# Mutating a minibinder against an ALP1-like protein

The starting design is a 66-residue minibinder that lays its first helix and parts of three strands against a largely helical surface of its target, protein ALP1-like isoform X1 from Aculeata.

Target sequence: MKKKKYASHYRNEKEFPGVIGAIDGSHIRIDKPTEDPNSYINRKQYFSLYIQGVANHNMKFLDVFVGYPGSVHDTRVFKNSPVRNDLHELCRDNYYLLGDSAYPCLKQLIVPFKDNGYLTHAQRNFNQKLSSCRVIIENAFGCLKQQFRQLYYFKLRDIVRMVRIIHACYVFHNMANAGEI

Starting design: MTPEIQKALNDMAEVWLESNGLGDVPKEDYEPILEETPKHYYVKVRYLDPESGKIKLVQHKKLKRR

On the binder's helix, Ala8, Leu9 and Met12 meet a hydrophobic patch around target Phe172, while Asp11, Glu14 and Glu18 form salt bridges with target Arg164 and Arg161. From the strands, binder Tyr41 covers target Met175 and Ala176, and binder Lys61 and Leu63 lie against target Gln147 and Phe148.

All structures and binding changes here are computed, not measured in the lab. Each step mutates the best design so far, called the reference, and is compared with it.

## Step 1: Ala8 to Asn

The Ala8 to Asn variant's predicted affinity for the target drops sharply. Asparagine touches the same target residues as alanine, Ala168, Val171 and Phe172, but binder Glu4 and Asp11 each lose a contact. A larger, polar side chain probably fits this snug hydrophobic spot poorly.

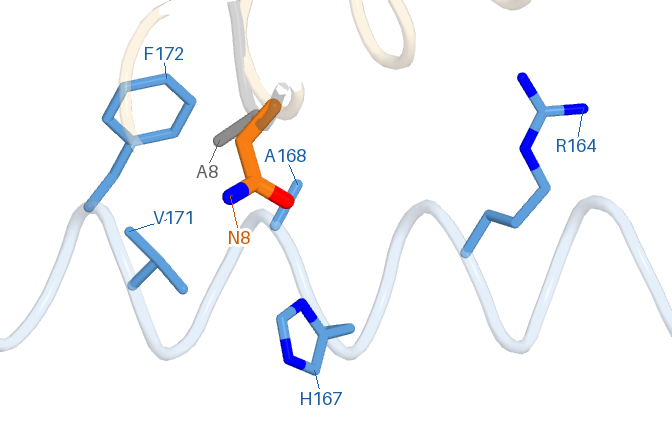
Ala8 to Asn, with the old side chain gray, the new one orange, and target residues including Ala168, Val171 and Phe172 blue. These views use one predicted model apiece and draw its polar contacts as dashes; a bond that most other predictions lack is treated as absent in the text.

## Step 2: Asp11 to Tyr

With Asp11 to Tyr, modelled binding stays level with the reference. The salt bridge to target Arg164 gives way to ring packing against Arg164 and Ile165. Binder Glu14 also loses its salt bridge, and Met12 and Val15 shed contacts, so the new packing may only offset the losses. Asp11 stays.

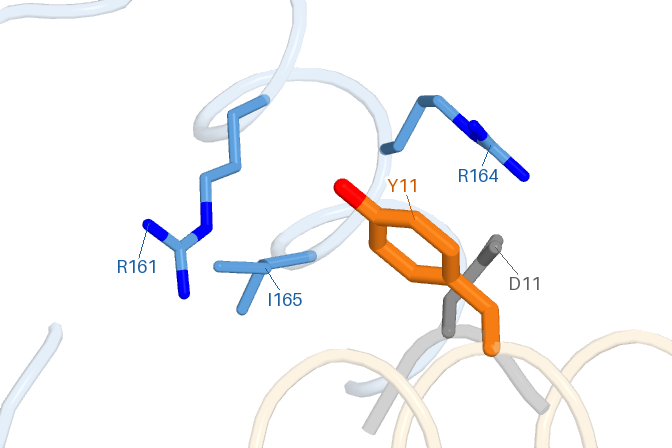
Asp11 to Tyr beside target Arg161, Arg164 and Ile165.

## Step 3: Leu9 to Trp

Computed affinity after Leu9 to Trp is greatly reduced. Both side chains rest against target Phe172, so the contacts do not explain the drop. The indole may simply be too bulky for the space that leucine fills.

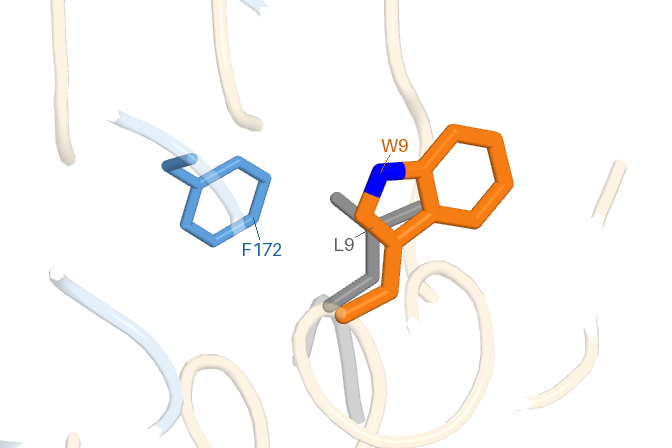
Leu9 to Trp next to target Phe172.

## Step 4: Glu4 to Asp

The Glu4 to Asp variant's predicted affinity is maintained. The shorter acid still touches target Val171 but gives up the hydrogen bond to Tyr170, suggesting that this bond contributes little. The reference keeps Glu4.

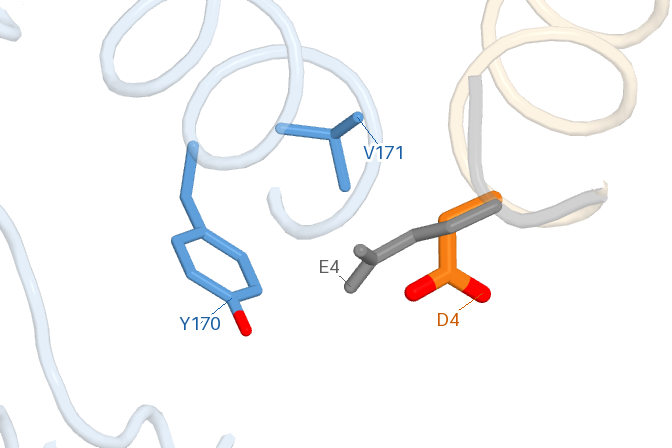
Glu4 to Asp with target Tyr170 and Val171.

## Step 5: Met12 to Lys

With Met12 to Lys, modelled binding deteriorates severely. Methionine nestles among target Phe148, Ile165, Ala168 and Phe172. The lysine variant cannot be placed reliably, so its contacts are unknown, but burying a charge among those nonpolar groups would likely be costly.

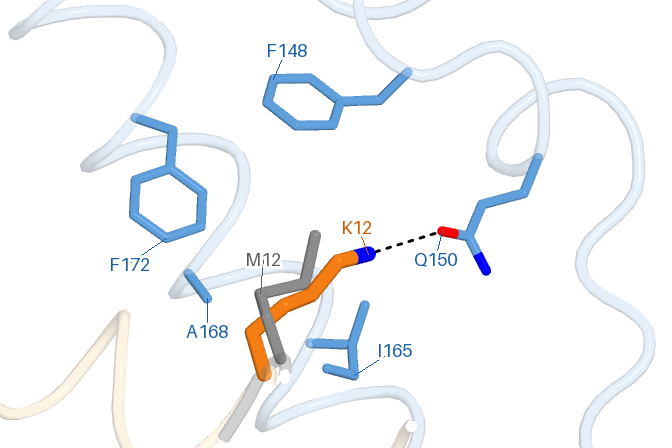
Met12 to Lys, shown with target Phe148, Ile165, Ala168 and Phe172.

## Step 6: Ala8 to Val

Expected affinity after Ala8 to Val is reduced. Valine keeps alanine's three target partners, yet binder Glu4 loses its hydrogen bond, and Asp11 and Met12 lose packing against target Arg164 and Phe148, respectively. Since valine is nonpolar, size itself seems to matter here, with asparagine's polarity perhaps adding a further penalty.

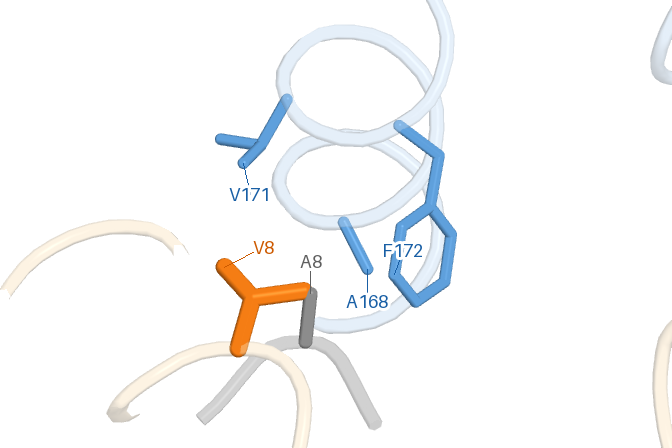
Ala8 to Val against target Ala168, Val171 and Phe172.

## Step 7: Tyr41 to Phe

The Tyr41 to Phe variant's computed affinity holds steady. The ring still covers target Met175 and Ala176 and now also meets Gly179. The hydroxyl appears dispensable, but removing it brings no clear gain, and Tyr41 remains.

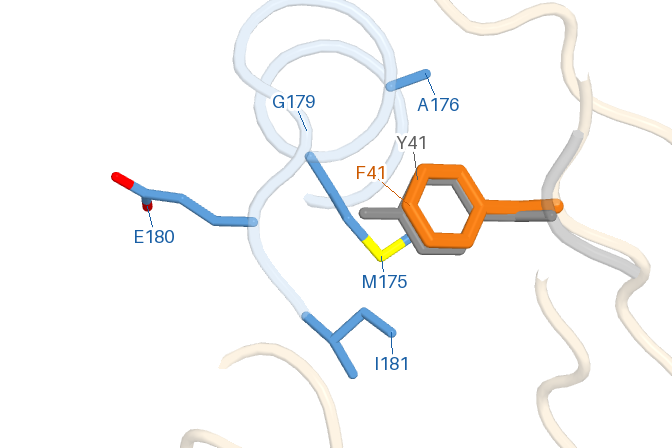
Tyr41 to Phe near target Met175, Ala176 and Gly179.

## Step 8: Arg65 to Lys

With Arg65 to Lys, predicted binding is essentially unchanged. Either residue only grazes target Ala176 from the binder's terminal loop, so exchanging one positive side chain for another presumably alters little. The mutation is not kept.

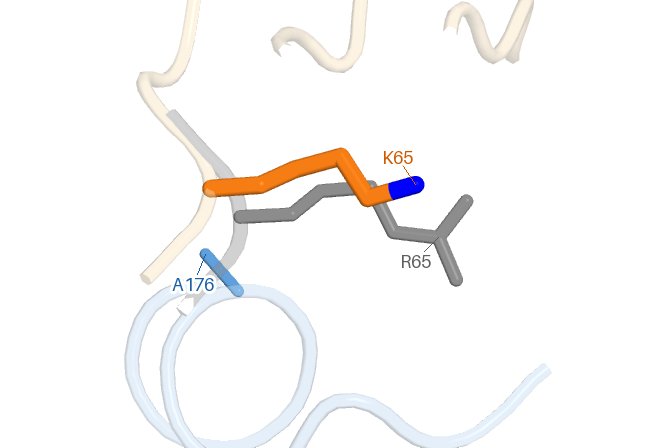
Arg65 to Lys alongside target Ala176.

## Step 9: Tyr41 to Thr

Modelled affinity after Tyr41 to Thr is much lower. Threonine reaches target Met175 but no longer Ala176. Taken with the tolerated phenylalanine, this suggests that the position needs the breadth of a ring, which a small hydroxyl-bearing residue cannot supply.

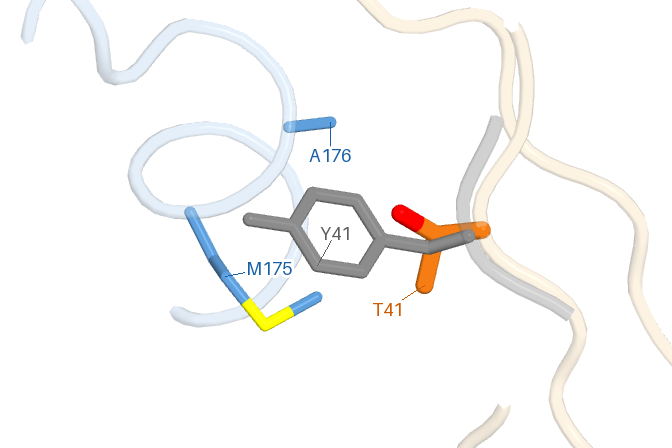
Tyr41 to Thr with target Met175 and Ala176.

## Step 10: Glu4 to Gln

The Glu4 to Gln variant's expected affinity is about that of the reference. Like aspartate, glutamine retains contact with target Val171 and drops the hydrogen bond to Tyr170. Neither that bond nor the negative charge looks important, and Glu4 stays.

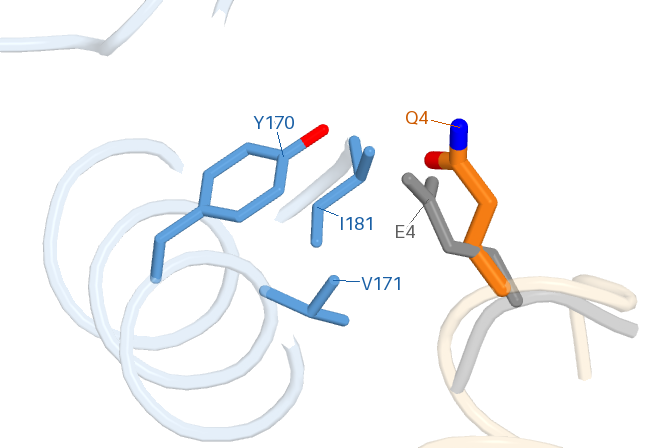
Glu4 to Gln near target Tyr170, Val171 and Ile181.

## Step 11: Ile5 to Glu

With Ile5 to Glu, computed binding remains much the same. Glutamate preserves the contact with target Met175 and adds Val171, while binder Leu34 loses touch with that methionine. Its methylene groups may stand in for isoleucine while the charge stays exposed. Ile5 is retained.

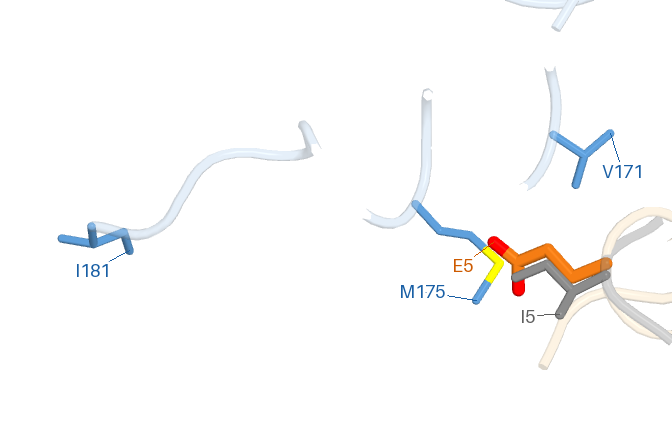
Ile5 to Glu beside target Val171, Met175 and Ile181.

## Step 12: Glu18 to Arg

Predicted affinity after Glu18 to Arg is effectively unchanged. The salt bridge with target Arg161 becomes a contact between two positive side chains. Tolerance of this reversal suggests a solvent-exposed pairing worth little, and the starting design remains the reference.

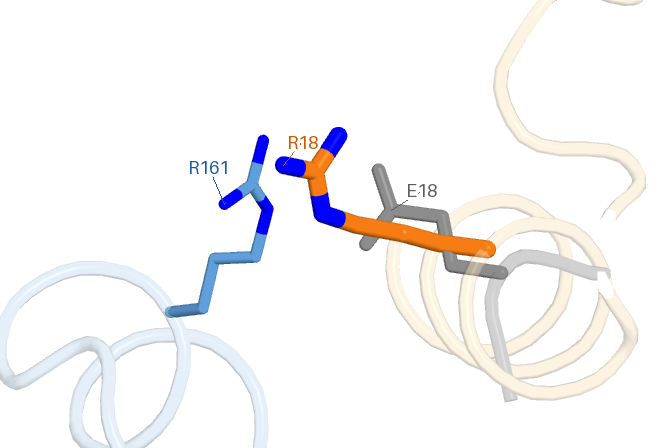
Glu18 to Arg opposite target Arg161.

## Step 13: His60 to Leu

The His60 to Leu variant's modelled affinity increases. Neither residue, on the binder's third strand, makes a persistent target contact, and binder Met12 actually loses its packing against target Phe148 and Ala168. The contacts leave the gain unexplained, though leucine might help the strand settle. This variant becomes the reference.

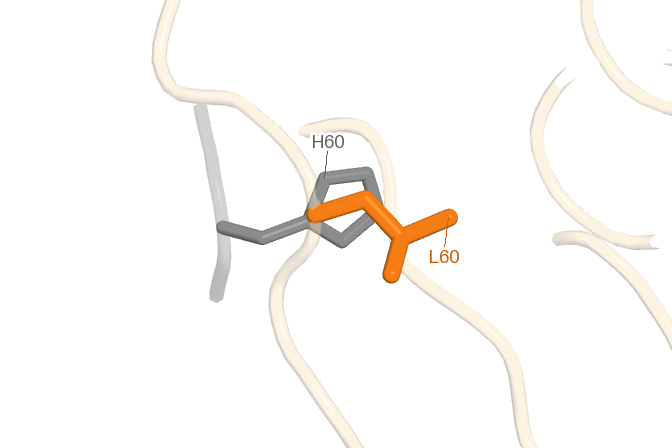
His60 to Leu, with no target residue near enough to be drawn.

## Step 14: Lys62 to Glu

With Lys62 to Glu, expected binding roughly matches the Leu60 reference. Neither residue engages the target consistently, which probably explains the indifference to charge. Binder Glu18 picks up packing against target Arg161 without evident benefit, and Lys62 stays.

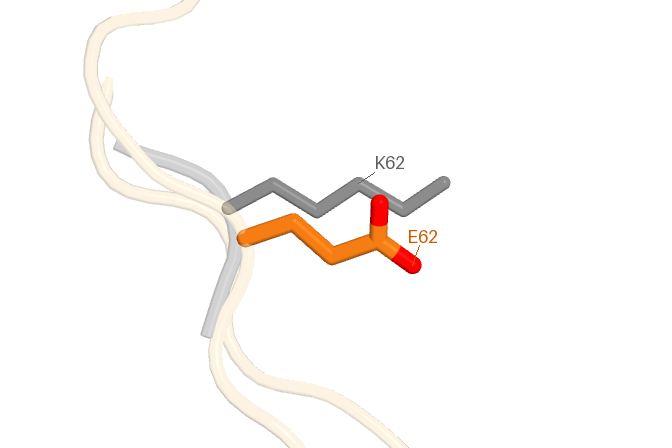
Lys62 to Glu, with no target residue within drawing range.

## Step 15: Lys61 to Leu

Computed affinity after Lys61 to Leu is improved. In the reference, this third-strand lysine leans on target Phe148 and hydrogen-bonds to Gln150. Leucine instead packs among target Gln147, Gln150, Leu151 and Phe172.

The surroundings shift too. Binder Met12 gains target Leu151, and both Met12 and Val15 reach target Phe154. Meanwhile binder Asp11 and Leu63 lose some packing, and Lys64 loses a backbone hydrogen bond to target Gln147. Replacing the charge with leucine plausibly joins strand and helix into a more continuous hydrophobic face, outweighing those losses. Leu61 is carried forward with Leu60.

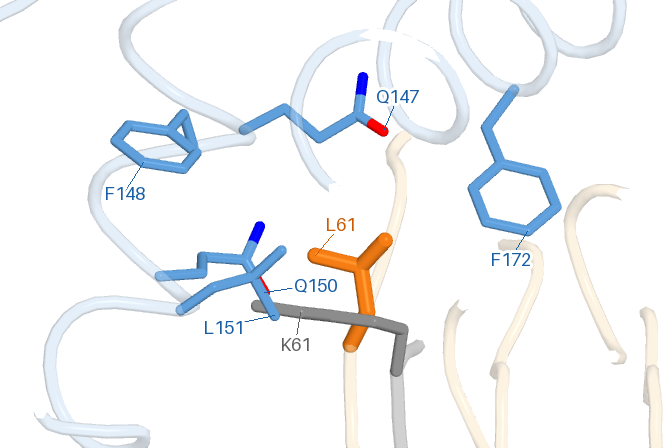
Lys61 to Leu among target Gln147, Phe148, Gln150, Leu151 and Phe172.

## Step 16: Leu60 to Phe

The Leu60 to Phe variant's predicted affinity is maintained. In the current reference, Leu60 makes a backbone hydrogen bond to target Tyr153. Phenylalanine exchanges that for packing against target Phe154, while binder Val15 loses target Leu156. The trade appears even, so Leu60 stays.

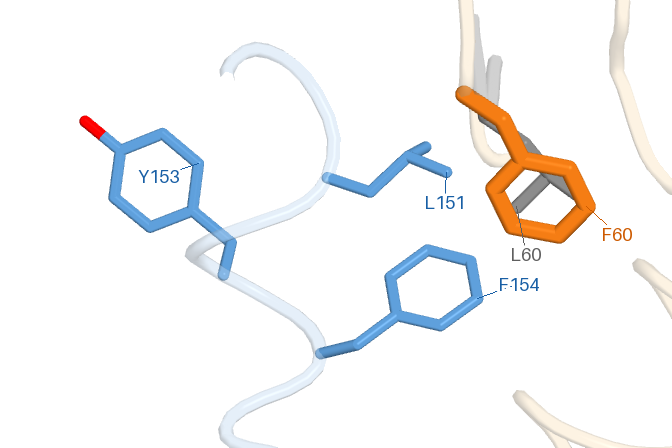
Leu60 to Phe near target Leu151, Tyr153 and Phe154.

## The final design

The best design carries His60 to Leu and Lys61 to Leu. It is predicted to bind far better than the starting design, with a confidently modelled interface.

Final sequence: MTPEIQKALNDMAEVWLESNGLGDVPKEDYEPILEETPKHYYVKVRYLDPESGKIKLVQLLKLKRR

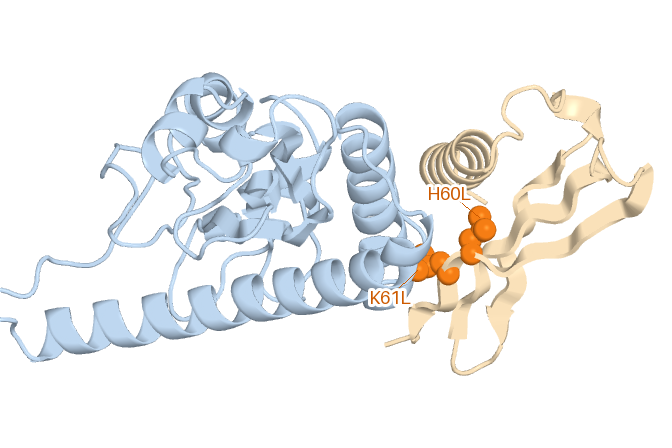
The final complex, with the target pale blue, the binder pale orange, and binder Leu60 and Leu61 as orange spheres.

## What this target wants from a binder

The predictions favor closely fitted nonpolar side chains around target Phe172. On the binder's helix, that means a small alanine at position 8, leucine at 9 and methionine at 12. On the strands, they favor an aromatic ring at 41 over target Met175 and Ala176, and leucine at 61 reaching target Leu151 and Phe172. Leucine or phenylalanine suits position 60, for less obvious reasons. In the final model, backbone hydrogen bonds also tie the third strand to target Gln150 and Tyr153.

The periphery looks forgiving: the mutations tried at binder positions 4, 5, 11, 18, 62 and 65 barely move predicted binding, even when they break salt bridges. What the predictions warn against is added bulk at 8 or 9, a charge at 12, and shrinking the ring at 41 to a small side chain.